# Substitutions in a minibinder against a Limosilactobacillus fermentum sugar-binding domain

The binder covers an exposed strand edge and the neighboring helical surface of a sugar-binding domain-containing protein from Limosilactobacillus fermentum. All structures and binding effects described here are computed predictions, and none has been measured.

Target sequence: MDAFSRQEADDLTFTQYLGENMKYRSSSGSMRMVQKAASSYDAGYTTIPGPLYIVNDQVRQGLIQEPSMTEAFENAAQMDMLLSGLGTIESINAIPAWRSAKEAIFPGVDLDQVAEMAFGRPYDINGNFLIDQANDKTFSLPLEQILQVPRRFAVVQHRSKASAALGALRGGFFTDMIFTETIAMKVQKLL

Starting binder, 64 residues: MSDYIVRVRFSEEGDDVEITISLRDADTGRVVFSLAGRAPKKDQRDAVLEFLRRFVGAVERMRR

The binder's first strand pairs with the target backbone from T175 to E181. Its helix lies across the target's L166, L169, R170 and the stretch from M185 to L191. Residues numbered above 100 belong to the target, and the rest to the binder. Each round modifies the parent, the best design so far.

## The binder helix

Round 1 makes R45Q. The binder's R45 rests against target R170 and hydrogen-bonds to the backbone of N126. From what the model says, the substitution likely has no effect on binding, and the parent stands. Glutamine keeps the R170 contact and bonds to that residue's backbone instead, so one polar link appears to replace another.

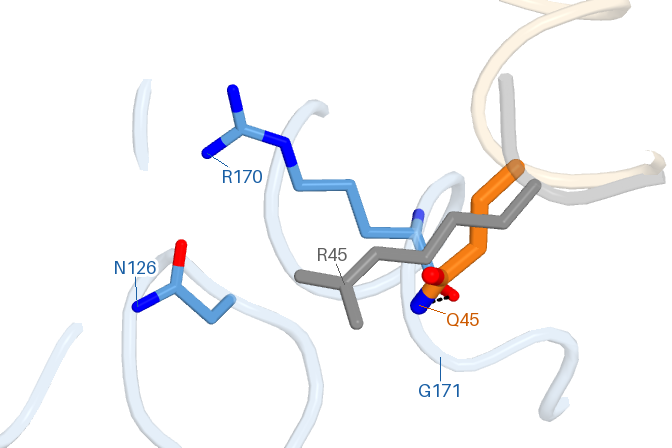
R45Q beside target N126, R170 and G171, with the old side chain in gray, the new one in orange and target residues in blue. Dashes in these pictures mark polar contacts in a single prediction; only those that persist from model to model count as bonds in the text.

Round 2 makes L52F at a leucine that touches target V187. With this change, the binder is predicted to bind better, and L52F is carried forward. The ring reaches L169, F179, A184, V187 and Q188, probably filling a largely hydrophobic hollow between the target's strand and helices that leucine leaves partly empty.

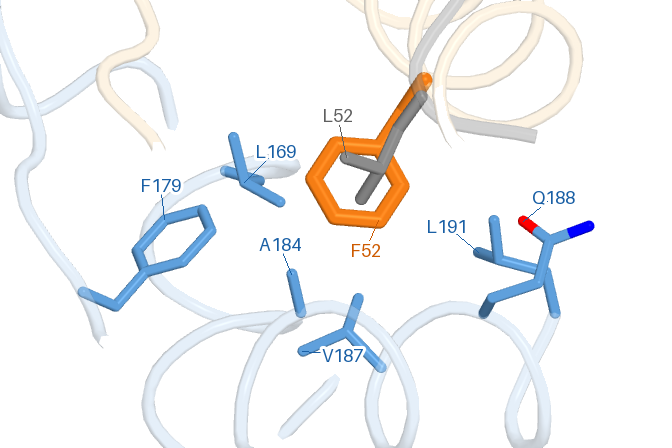
L52F among target L169, F179, A184, V187 and Q188.

## The paired strand and the helix end

Round 3 makes R7H. The binder's R7 forms a salt bridge with D176 and lies against I178, close to the like charge of R151. The predicted effect is favorable, and R7H joins the parent. Histidine hydrogen-bonds to D176 and keeps the I178 contact. A compact, mostly neutral side chain may suit this spot better than a long, positive one.

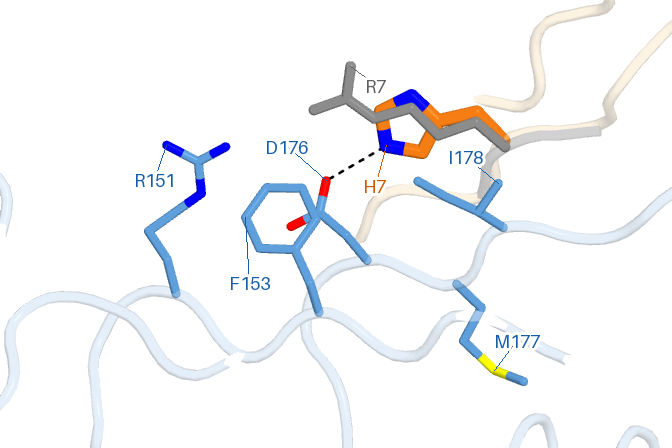
R7H with target R151, D176 and I178.

Round 4 combines F10A/R63K. F10 touches target T175 and pairs with its backbone, while R63 forms a salt bridge with E181. The model indicates that binding is likely unchanged, and neither substitution is kept. The ring's contact disappears, but the backbone bond and salt bridge survive, which may be enough at these ends of the interface.

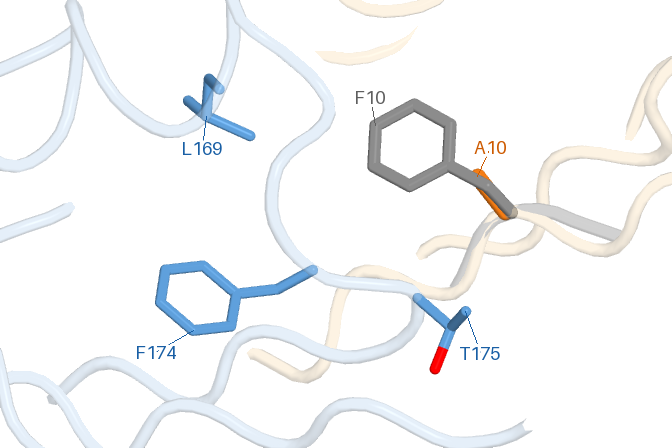
F10A near target L169, F174 and T175.

Round 5 makes R9A, removing an arginine that forms a salt bridge with D176 and sits near R151. The binder is expected to bind about as well as before, so R9 stays. Alanine only grazes T175 and D176. The lost attraction and the relieved repulsion may roughly cancel.

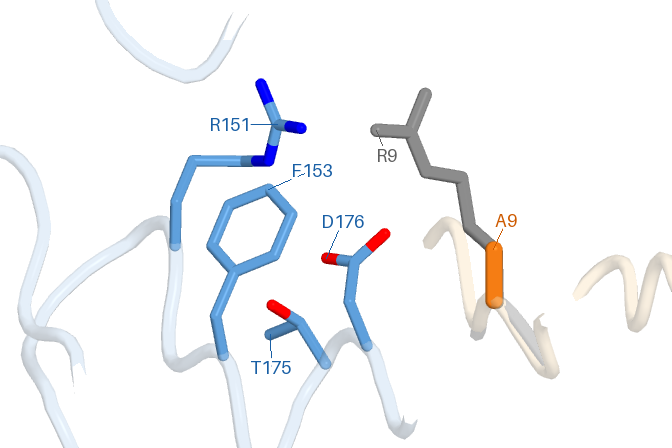
R9A with target R151, T175 and D176.

Round 6 makes I5F, where isoleucine lies against target I178. No effect on binding is predicted, and the parent is retained. Phenylalanine meets the same residue and finds no further partner, so its extra bulk seems to go unused.

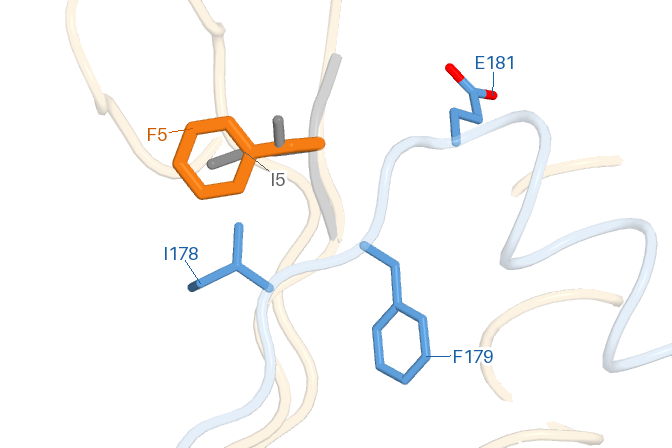
I5F near target I178, F179 and E181.

Round 7 makes R63K alone, at the arginine paired with target E181. According to the model, this likely leaves binding unchanged, and it is not adopted. Lysine preserves the salt bridge, suggesting that either positive side chain serves.

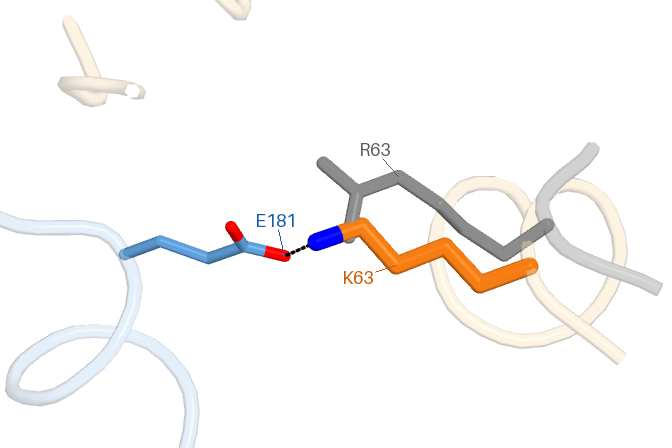
R63K opposite target E181.

Round 8 makes H7K, replacing the histidine that bonds to D176 and touches I178. Here the binder ends up with weaker predicted binding, and H7 remains. Lysine touches both residues and restores a salt bridge to D176. Since arginine also trails histidine, the site appears to prefer the short, polar ring to a flexible cation, even one that pairs with the aspartate.

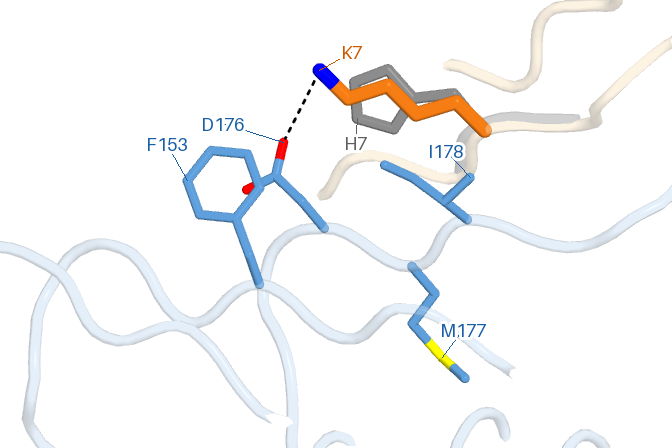
H7K with target F153, D176 and I178.

Round 9 makes R9M, again at the arginine between D176 and R151. The computed effect is neutral, and the parent stands. Methionine makes only glancing contact with R151, T175 and D176. Together with R9A, this suggests that the arginine contributes little on balance.

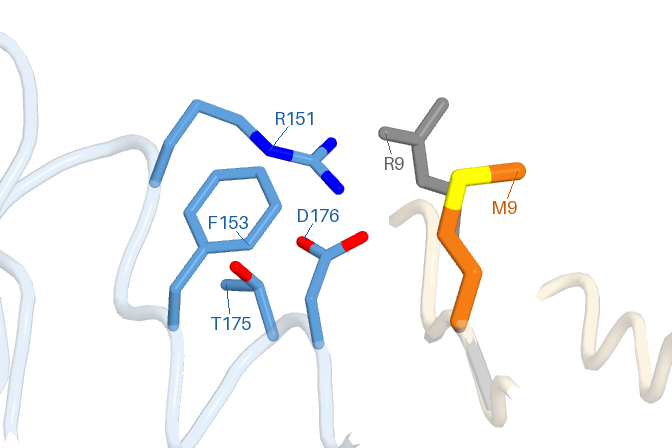
R9M with target R151, T175 and D176.

## The helix face and its flanks

Round 10 makes R45V at the arginine that bonds to the N126 backbone and rests on R170. From what the model says, it likely diminishes binding, and it is discarded. Valine still touches R170 but offers no side-chain hydrogen bond, and the binder's V48 loses contact with L169. Because glutamine is tolerated, the position probably needs polar reach more than charge.

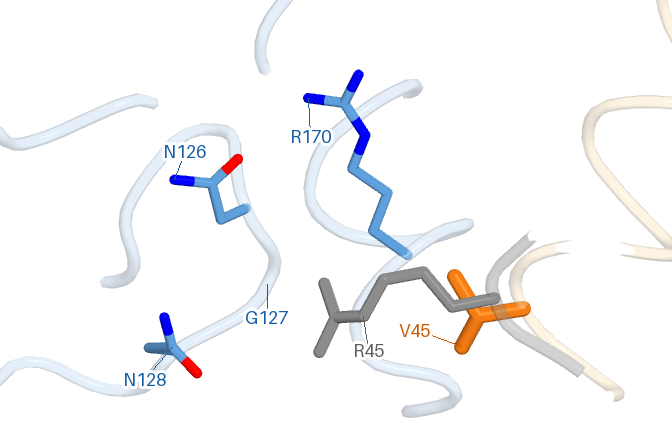
R45V with target N126, N128 and R170.

Round 11 makes R53V, where the parent's arginine lies against target Q188. The binder is predicted to bind about as well as before, and R53 stays. Valine scarcely reaches Q188 or L191, which implies that the arginine's contact is dispensable.

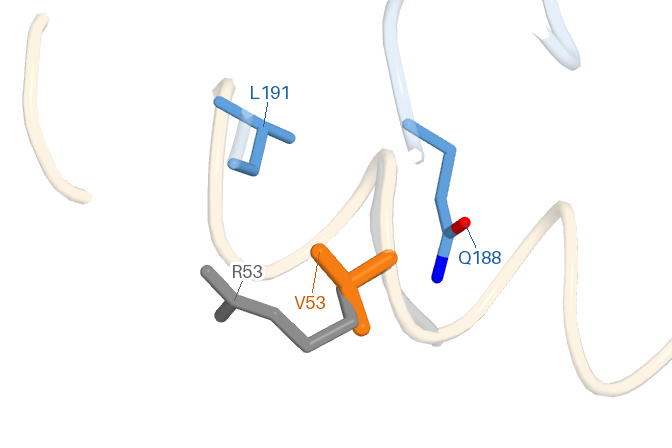
R53V near target Q188 and L191.

Round 12 makes F52Y at the ring seated among L169, A184, V187 and Q188. The prediction shows no effect, so F52 is retained. Tyrosine keeps these contacts, touches F179 and hydrogen-bonds to the A184 backbone. The new bond may only repay the cost of burying a hydroxyl.

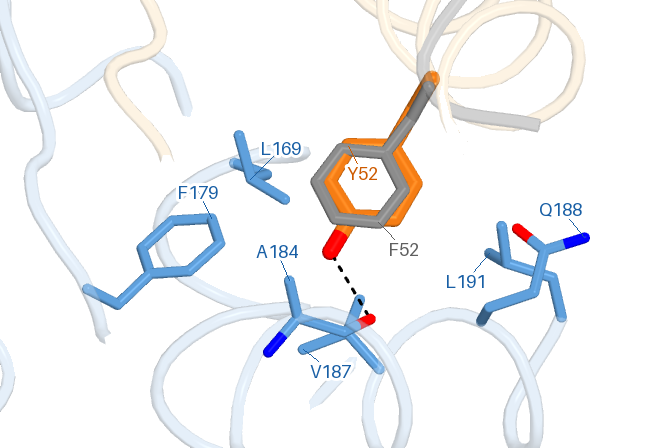
F52Y among target L169, F179, A184, V187 and Q188.

## The strand and the start of the helix

Round 13 combines F10I/Q44K. F10 touches and pairs with T175, while Q44 only brushes G172. The model suggests that the pair leaves binding unchanged, and it is set aside. Isoleucine keeps just the backbone bond, and lysine has no lasting target contact. As in round 4, the ring at position 10 seems expendable.

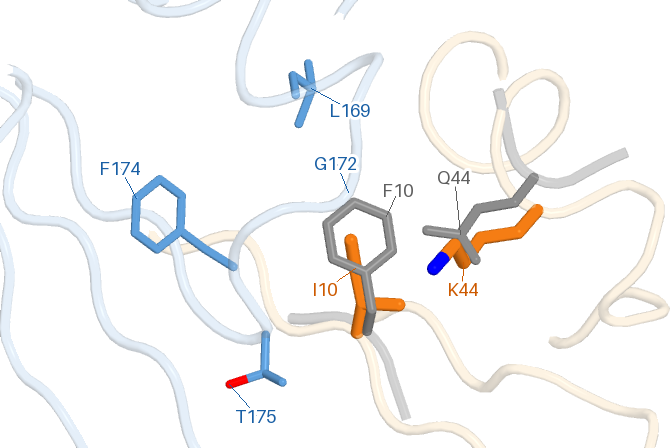
F10I/Q44K near target G172, F174 and T175.

Round 14 makes V6L. The binder's V6 pairs with the F179 backbone and nestles against F179 and A184. The variant is expected to bind worse, and V6 stays. Leucine keeps the backbone bond and A184 but loses its side-chain contact with F179, while the binder's F52 changes partners. The smaller, β-branched valine probably suits both the strand and the available space.

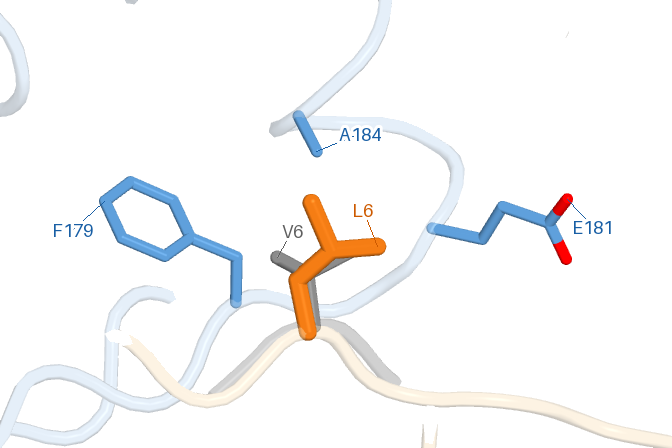
V6L with target F179, E181 and A184.

Round 15 combines V8M/R9K. V8 touches L169 and F179 and pairs with the M177 backbone, and R9 forms its salt bridge with D176. The predicted effect is strongly unfavorable, and both are dropped. Methionine keeps valine's partners, but the binder's V48 and F52 lose L169, and V6 loses A184. Lysine stays near R151 without the salt bridge. Crowding by methionine is plausible given the earlier tolerance at position 9, although neither substitution is tested alone.

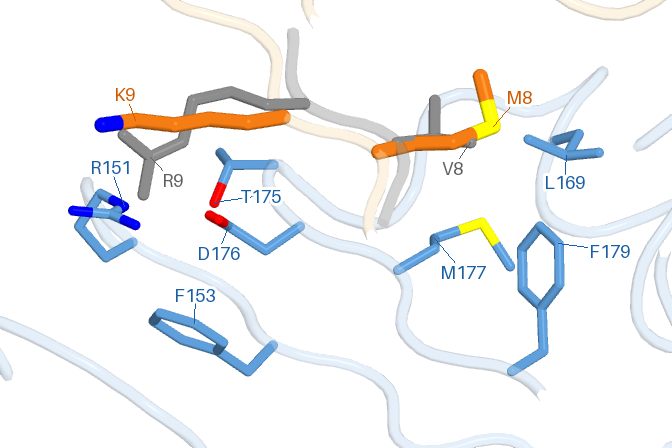
V8M/R9K with target R151, L169, D176, M177 and F179.

## Along the helix

Round 16 combines Q44K/R53I, at residues that brush G172 and lie against Q188, respectively. By the model's account, the pair likely diminishes binding sharply, and the parent stands. Lysine has no stable partner, and isoleucine touches L191 instead of Q188. These contacts do not explain the loss, particularly as Q44K in round 13 and valine at position 53 appear tolerated.

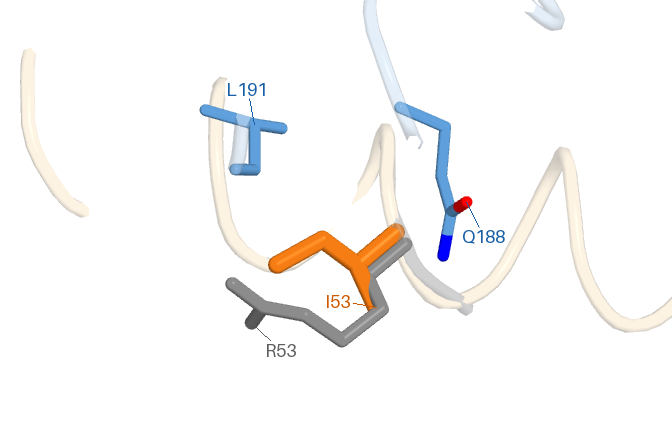
R53I near target Q188 and L191.

Round 17 combines R54E/V56M. R54 has no persistent target contact, while V56 touches M185 and Q188. The binder ends up with better predicted binding, and both substitutions enter the parent. Methionine adds A184 to valine's partners, the binder's E60 gains a hydrogen bond to Q188, and E54 makes no steady contact. Fuller coverage of the target helix may help, but the charge reversal could also contribute, and the two effects cannot be separated.

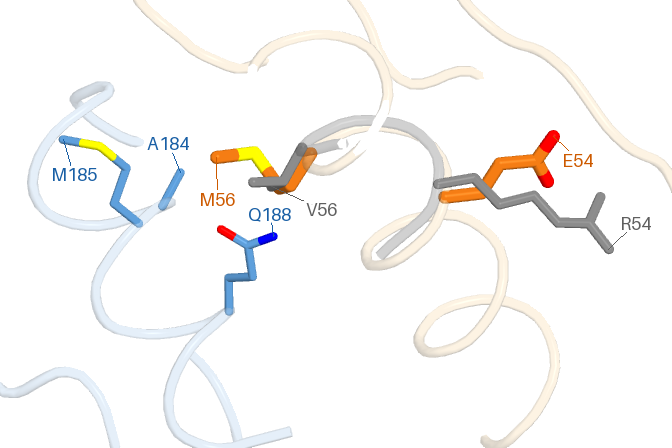
R54E/V56M with target A184, M185 and Q188.

Round 18 combines Q44R/R45Q. Q44 grazes G172, and R45 rests on R170 while bonding to N128 and the N126 backbone. No net effect is predicted, and the parent is kept. R44 bonds to the backbones of L169 and R170, and Q45 to those of N126 and R170, without the N128 bond. This polar rim seems to accept different hydrogen-bond arrangements about equally.

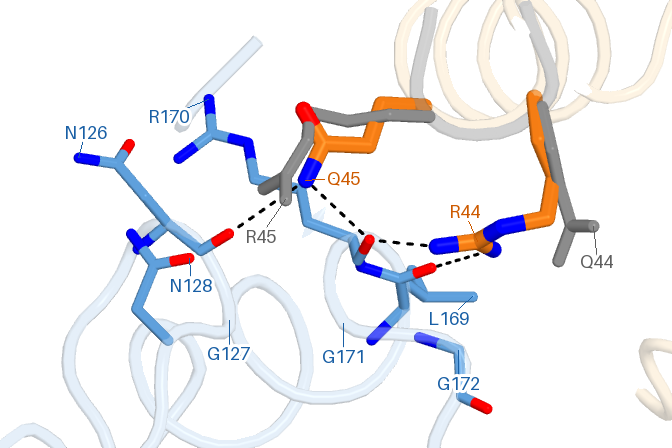
Q44R/R45Q with target N126, N128, L169 and R170.

## The interface as a whole

The best design carries R7H/L52F/R54E/V56M. It is predicted to bind far better than the starting binder, and its interface is modelled with confidence.

Best design: MSDYIVHVRFSEEGDDVEITISLRDADTGRVVFSLAGRAPKKDQRDAVLEFFREFMGAVERMRR

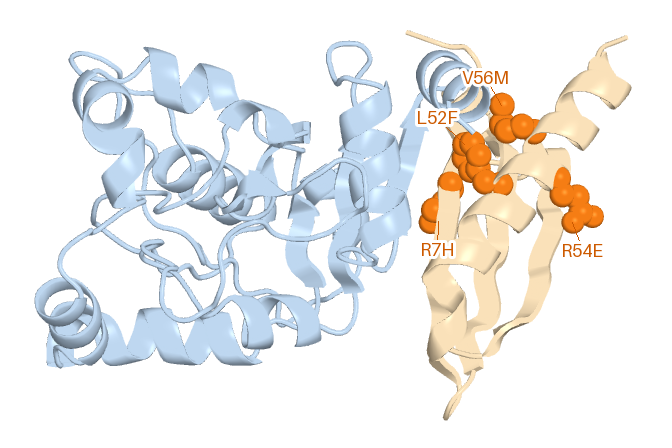
The whole complex, with the target in pale blue, the binder in pale orange and side chains that differ from the start as orange spheres.

The predictions favor a binder strand that pairs through its backbone at positions 4, 6, 8 and 10, with valines at 6 and 8 against target F179 and an aromatic ring at 52 in the adjoining hollow. They favor histidine at 7 beside D176, and a long hydrogen-bonding side chain, arginine or glutamine, at 45. Methionine at 56 over A184, M185 and Q188 is favored in combination with glutamate at 54. Positions 5, 9, 10 and 63 show more latitude.

The predictions argue against leucine at 6, long cations at 7 and valine at 45, and most strongly against the pairs V8M/R9K and Q44K/R53I. On this surface, a close fit appears to count for more than an added salt bridge or hydrogen bond.